Student: How can a binder cover exposed hydrophobic side chains while accommodating the charged and amide groups around them? That is the problem at this site on a bacterial prophage protein.

The target is: MLAGFNNNIVYRNDTYHVQTENGGPTNPVISTVIYRKGAVVASKKLPYADIMKDESADDTVKQLMENQHKNMIKALMSGRLNV

The starting minibinder is: SVLVLLLEDLEDLDEFGDIIAEDLPGEDREIIEFYIKQIIKLLKGLSKKNRRKILRFIQAGFSGEEFDDAEDIIEYLRLVLKLAKKFLEKEEKQ

Modelled complex:
Amino acid sequence: MLAGFNNNIVYRNDTYHVQTENGGPTNPVISTVIYRKGAVVASKKLPYADIMKDESADDTVKQLMENQHKNMIKALMSGRLNV
Amino acid sequence: SVLVLLLEDLEDLDEFGDIIAEDLPGEDREIIEFYIKQIIKLLKGLSKKNRRKILRFIQAGFSGEEFDDAEDIIEYLRLVLKLAKKFLEKEEKQ
Repeated sequence: MLAGFNNNIVYRNDTYHVQTENGGPTNPVISTVIYRKGAVVASKKLPYADIMKDESADDTVKQLMENQHKNMIKALMSGRLNV
Repeated sequence: SVLVLLLEDLEDLDEFGDIIAEDLPGEDREIIEFYIKQIIKLLKGLSKKNRRKILRFIQAGFSGEEFDDAEDIIEYLRLVLKLAKKFLEKEEKQ
């Protein structure tokens, strides 16, 4: 389990928790999940096993995580996630 | 909802590049098209099986509607190009 990204975002009077994690070598998937009141309202998974399984700590994987995290927050705030 | 183009070969990726750049300013469009063409050039050096692995990764990264502007698209494509280079290096060492 590797360090991830977390933000609380206020949108239309609700607070959303946006969490992006890297499952590491045992689960080589970048996962972003958005919660509202403890329930999952949106998610995105980016599997990288076929490409970079042994490089889960590589800076490129961290940059992919940051990019996905930022984009999911932008999508939430623009209303594109249908939450 | 999101319309998803299946990326099964390099022609699909070229068409995908046109689609994602369609409504962007000319400068941003040219940069996106440049990165797509560079990725295609690298993928030609891979077996069809391994080429498909990279194409599936590209498609997974563009799933949904999370990309808001050209800067985010360009950054993702830059990272994909970096991954493709690393993957080609590993295949050549096998």

Tutor: Two binder helices and their connecting loop face a patch of target L46, I51 and L64 and its polar surroundings. All structures and binding effects here are computed from models, not measured.

Student: Binder K90 forms a salt bridge with target E55. What does K90R do?

Tutor: It is predicted to bind better and becomes the current lead. R90 trades the bridge for a hydrogen bond to the target's I51 backbone, which arginine's longer side chain may reach more easily.

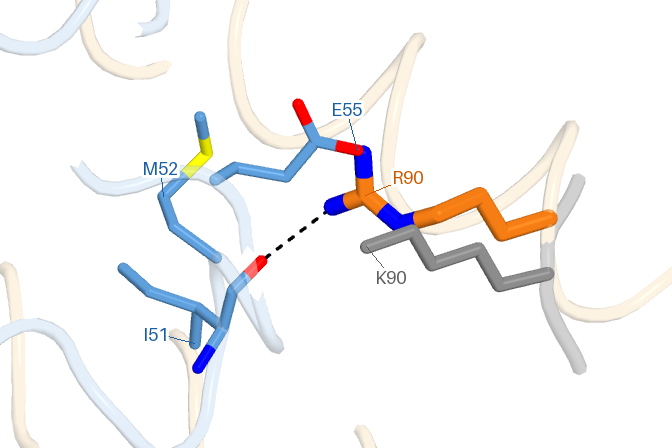
K90R, with the old side chain gray, the new one orange, and target I51, M52 and E55 blue. These views use one predicted model apiece and draw its polar contacts as dashes; the text goes by what most predictions agree on, which may be fewer bonds.

Student: Binder F67 rests against target N71, and Y76 against target L64. What about F67Y with Y76E?

Tutor: Predicted binding is about the same, so the current lead stays. Y67 keeps its contact, while E76 hydrogen-bonds to target N67, perhaps offsetting the lost packing.

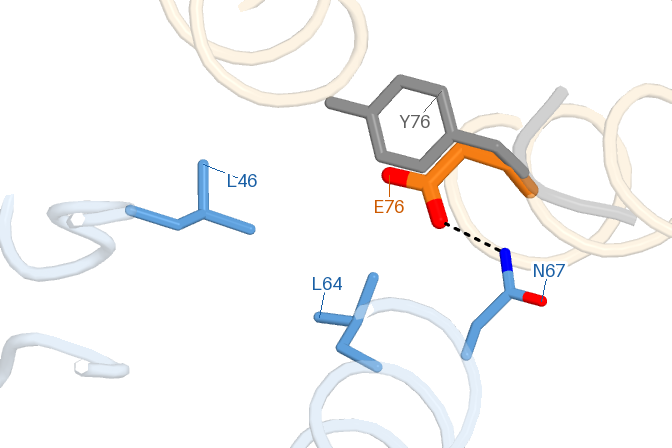
Y76E beside target L46, L64 and N67.

Student: And I54L with L83G? Both original residues touch target I51, and L83 also meets target M52.

Tutor: This variant is predicted to bind far worse. Neither replacement holds a steady contact. Glycine probably leaves a gap and weakens the helix, though I54L may contribute.

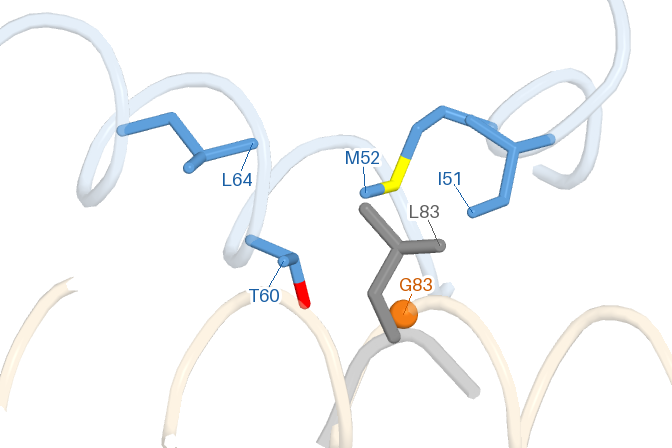
L83G with target I51, M52, T60 and L64.

Student: Take K53Y, I54L and A60E. Binder K53 lies against target D50, I54 against target I51, and A60 grazes the target's strand.

Tutor: Binding is predicted to be worse. Y53 shifts to target Y48 and A49, and E60 makes a backbone hydrogen bond with target K44. Binder L54 and F57 both lose target I51, which may outweigh those gains.

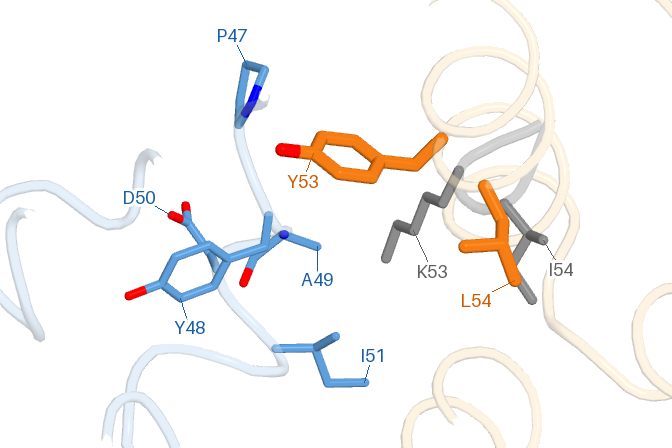
K53Y and I54L near target Y48, A49, D50 and I51.

Student: What if that lightly touching alanine changes through A60Q, alongside D68E, where the aspartate pairs with target R80?

Tutor: The prediction hardly moves, and neither edit is kept. Q60 meets target P47, apparently adding little, and E68 preserves the charge and the bridge.

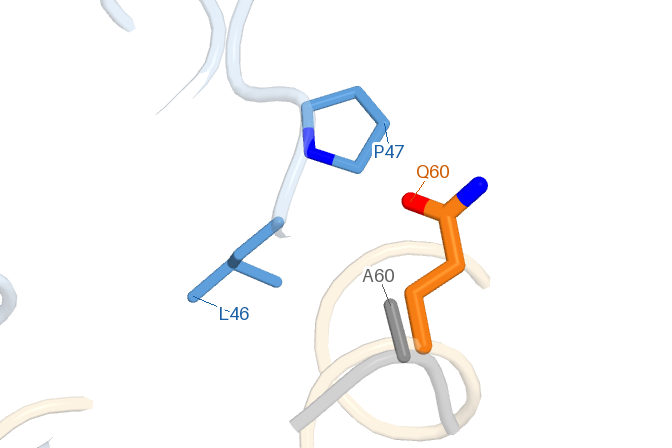
A60Q beside target L46 and P47.

Student: Binder D72 touches target N71 and bridges to target K74, while binder K86 bridges to target D58. How do D72E and K86E fare?

Tutor: They are predicted to bind far worse. E72 keeps its bridge and adds one to target R80. E86 finds target K53 but sits near target D58, so repulsion between acids is a plausible cause.

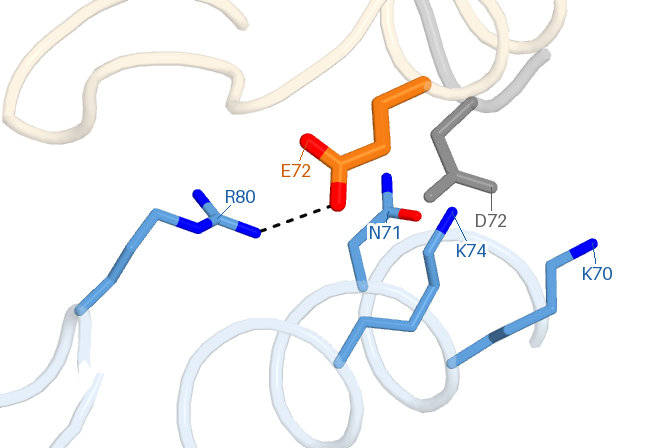
D72E among target K70, N71, K74 and R80.

Student: What about E65Y, E75H and R78Y? The originals only brush the target, near its M72, N67 and Q63 respectively.

Tutor: The variant is predicted to bind worse. H75 settles against target N67, and both tyrosines remain peripheral. The contacts don't explain the decline.

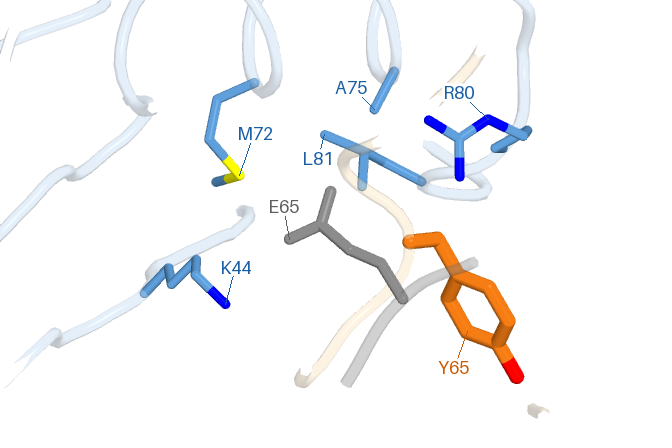
E65Y near target K44, M72 and A75.

Student: Suppose E65R, F67W and L83G come together. Binder E65 makes little contact, F67 meets target N71, and L83 covers target I51 and M52.

Tutor: Predicted binding is far worse, with no reliable placement of the binder to interpret. Both L83G variants fare badly, which casts suspicion on glycine without isolating it.

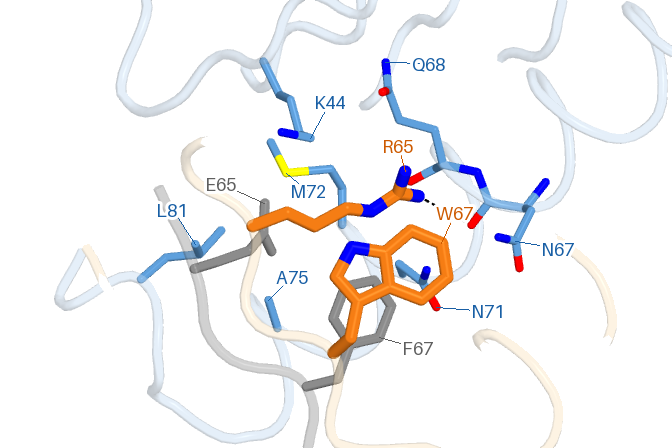
E65R and F67W with target K44, N71 and M72.

Student: Next are D72N, L79I and L83I. Binder D72 contacts target N71 and K74; L79, target Q63, L64 and N67; and L83, target I51 and M52.

Tutor: Together they are predicted to bind better, and all three enter the current lead. N72 hydrogen-bonds with target N67 and N71, I79 retains target Q63 and L64, and I83 meets target I51 and T60. An amide may suit those asparagines, and isoleucine may fit the patch better, but the credit cannot be divided.

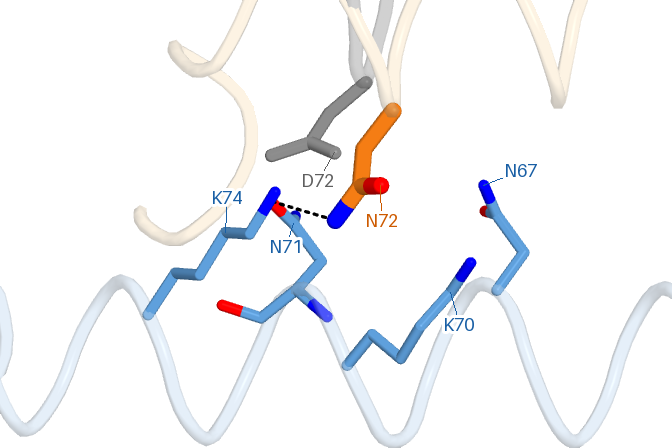
D72N among target N67, K70, N71 and K74.

Student: Binder S63 skims target K44, and F87 leans on target I51. What comes of S63E with F87Y?

Tutor: There is no clear predicted change, so neither stays. E63 makes a backbone hydrogen bond with target K44, and Y87 bonds to the target's D50 backbone. Binder G61 loses its bond to that lysine, possibly cancelling the benefit.

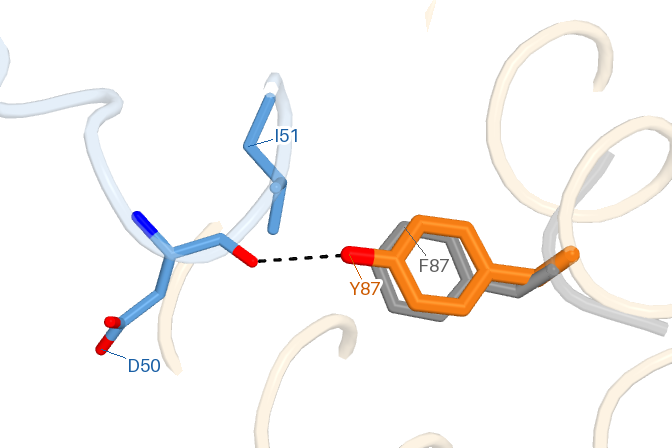
F87Y beside target D50 and I51.

Student: And F57W with I83Y? Binder F57 spans target L46, Y48, I51 and L64, while I83 touches target I51 and T60.

Tutor: That pair is predicted to bind far worse. W57 loses target Y48 and I51, and Y83 loses target T60. The larger side chains probably fit this patch poorly.

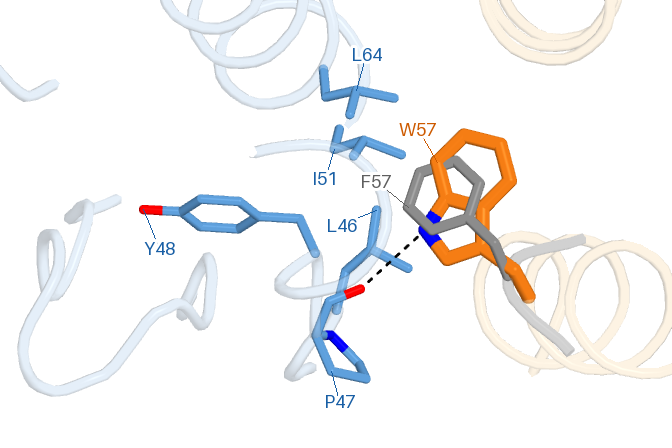
F57W with target L46, Y48, I51 and L64.

Student: How about K82M with F87Y? Binder K82 touches target T60 and hydrogen-bonds to target Q63, and F87 meets target I51.

Tutor: Worse binding is predicted. Y87 adds bonds to the target's backbone, but M82 keeps only the packing. Since F87Y is tolerated in its other pairing, losing lysine's hydrogen bond is the likelier cause.

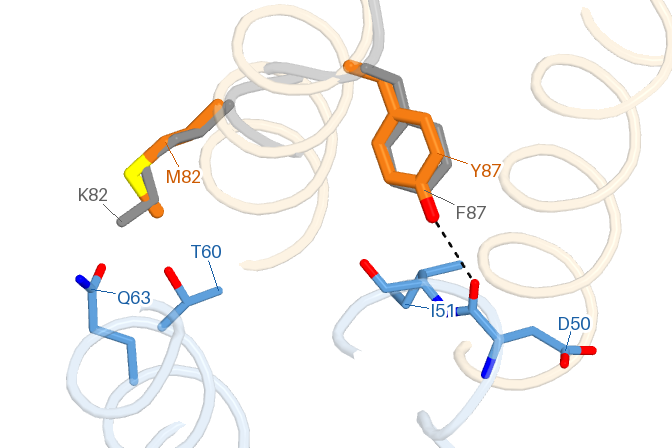
F87Y and K82M near target D50, I51, T60 and Q63.

Student: Consider A60P, D69N and I79L. Binder A60 grazes the strand, D69 pairs with target K74, and I79 covers target Q63 and L64.

Tutor: This combination is predicted to bind far worse. L79 keeps both partners, but N69 loses its bridge, and binder E66 loses one to target K44. P60 still makes little contact and may distort its helix, compounding the lost charge pairs.

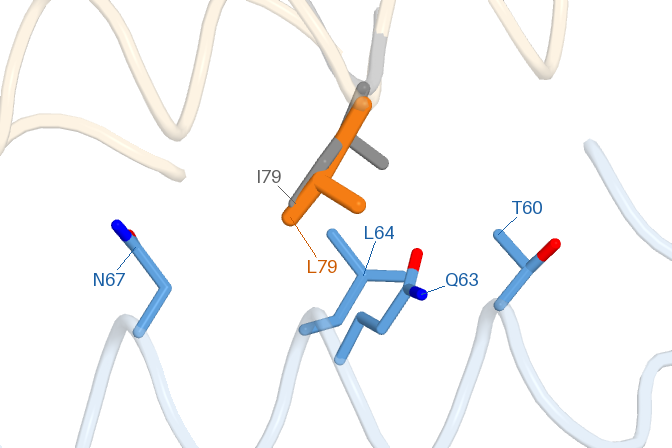
I79L beside target T60, Q63, L64 and N67.

Student: What of F67Y, E75S and F87G? Binder F67 touches target N71, E75 engages target N67 and K70, and F87 touches target I51.

Tutor: Predicted binding is roughly level, leaving the current lead in place. Y67 hydrogen-bonds to target N67 and N71, perhaps compensating as S75 loses the bridge to target K70 and G87 loses contact.

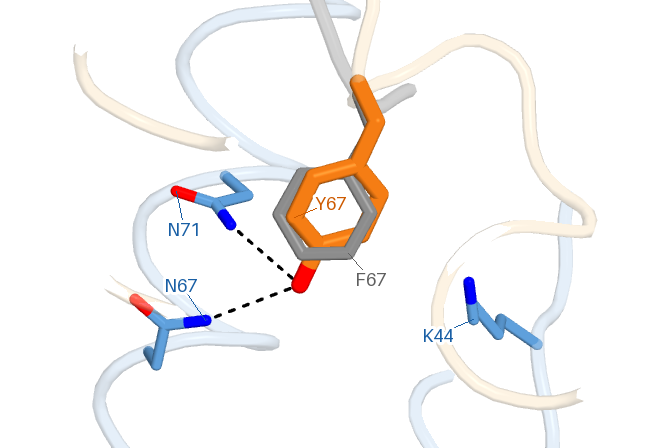
F67Y with target K44, N67 and N71.

Student: And E65I with F67N? Binder E65 just brushes target R80, while F67 still rests on target N71.

Tutor: This variant is predicted to bind better and becomes the current lead. I65 nestles against target K44 and M72, whereas binder N67 scarcely reaches target N71. New hydrophobic packing may explain the gain, though neither edit is tested alone.

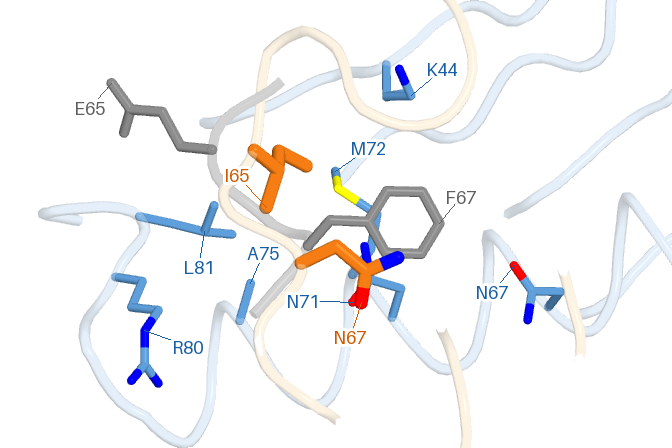
E65I and F67N near target K44, N71 and M72.

Student: What happens with G61D, D68Q and F87N? Binder G61 skims target K44 and L46, D68 bridges to target R80, and F87 meets target I51.

Tutor: They are predicted to bind far worse. D61 gains a bridge to target K44, but Q68 loses its own, N87 makes little contact, and binder I65 leaves target M72. Disturbed loop contacts may matter most, since an earlier variant tolerates losing the F87 ring.

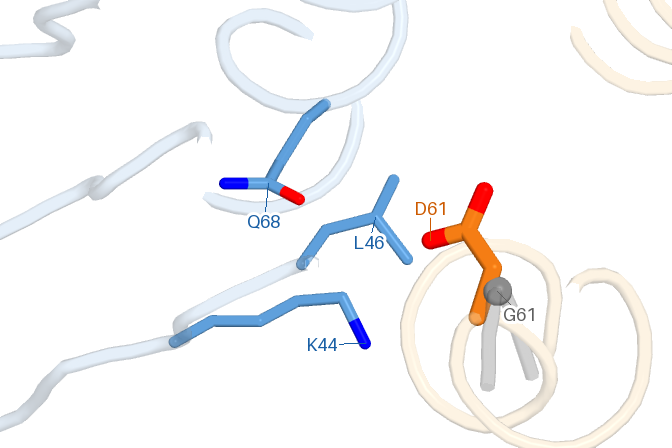
G61D beside target K44, L46 and Q68.

Student: What about G61S alone, at that glycine skimming target K44 and L46?

Tutor: Predicted binding is essentially unchanged, and glycine stays. S61 touches the same residues just as lightly, suggesting that a small side chain fits but adds little.

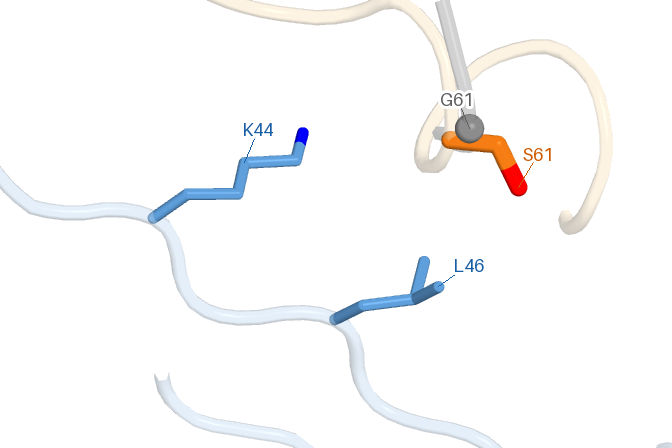
G61S beside target K44 and L46.

Student: Which design comes out best overall?

Tutor: The one carrying E65I, F67N, D72N, L79I, L83I and K90R. It is predicted to bind far better than the start, with a confidently modelled interface.

Its sequence is: SVLVLLLEDLEDLDEFGDIIAEDLPGEDREIIEFYIKQIIKLLKGLSKKNRRKILRFIQAGFSGIENDDAENIIEYLRIVLKIAKKFLEREEKQ

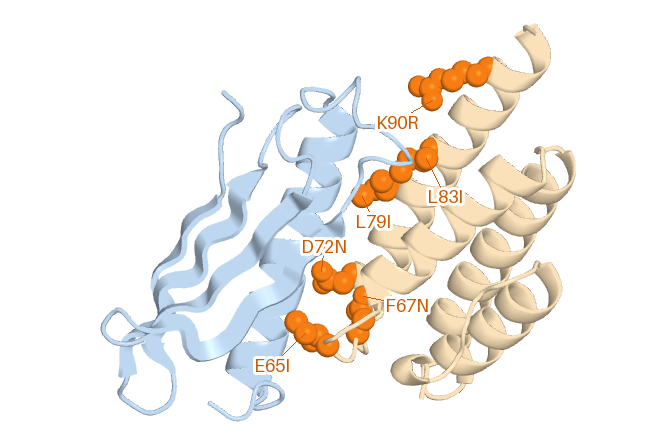
The final complex, with the target pale blue, the binder pale orange, and side chains that differ from the start as orange spheres.

Student: So what does this target want from a binder?

Tutor: The predictions favor a closely fitted hydrophobic center, with binder F57, Y76, I79 and I83 covering the patch around target I51 and L64, and I65 reaching target M72 from the loop.

Around it, they favor matched polar partners: an amide at binder 72 near target N67 and N71, acids at binder 68 and 69 facing target R80 and K74, and lysines at binder 82 and 86 facing target Q63 and D58. Arginine at binder 90 is the only predicted gain isolated by a single edit. Binder positions 67 and 87 appear more permissive.

They argue against glycine at binder 83, larger rings at 57 and 83, leucine at 54, proline at 60, an acid at 86, and neutralizing 68 or 69. Each of those warnings is inferred from edits made in combination.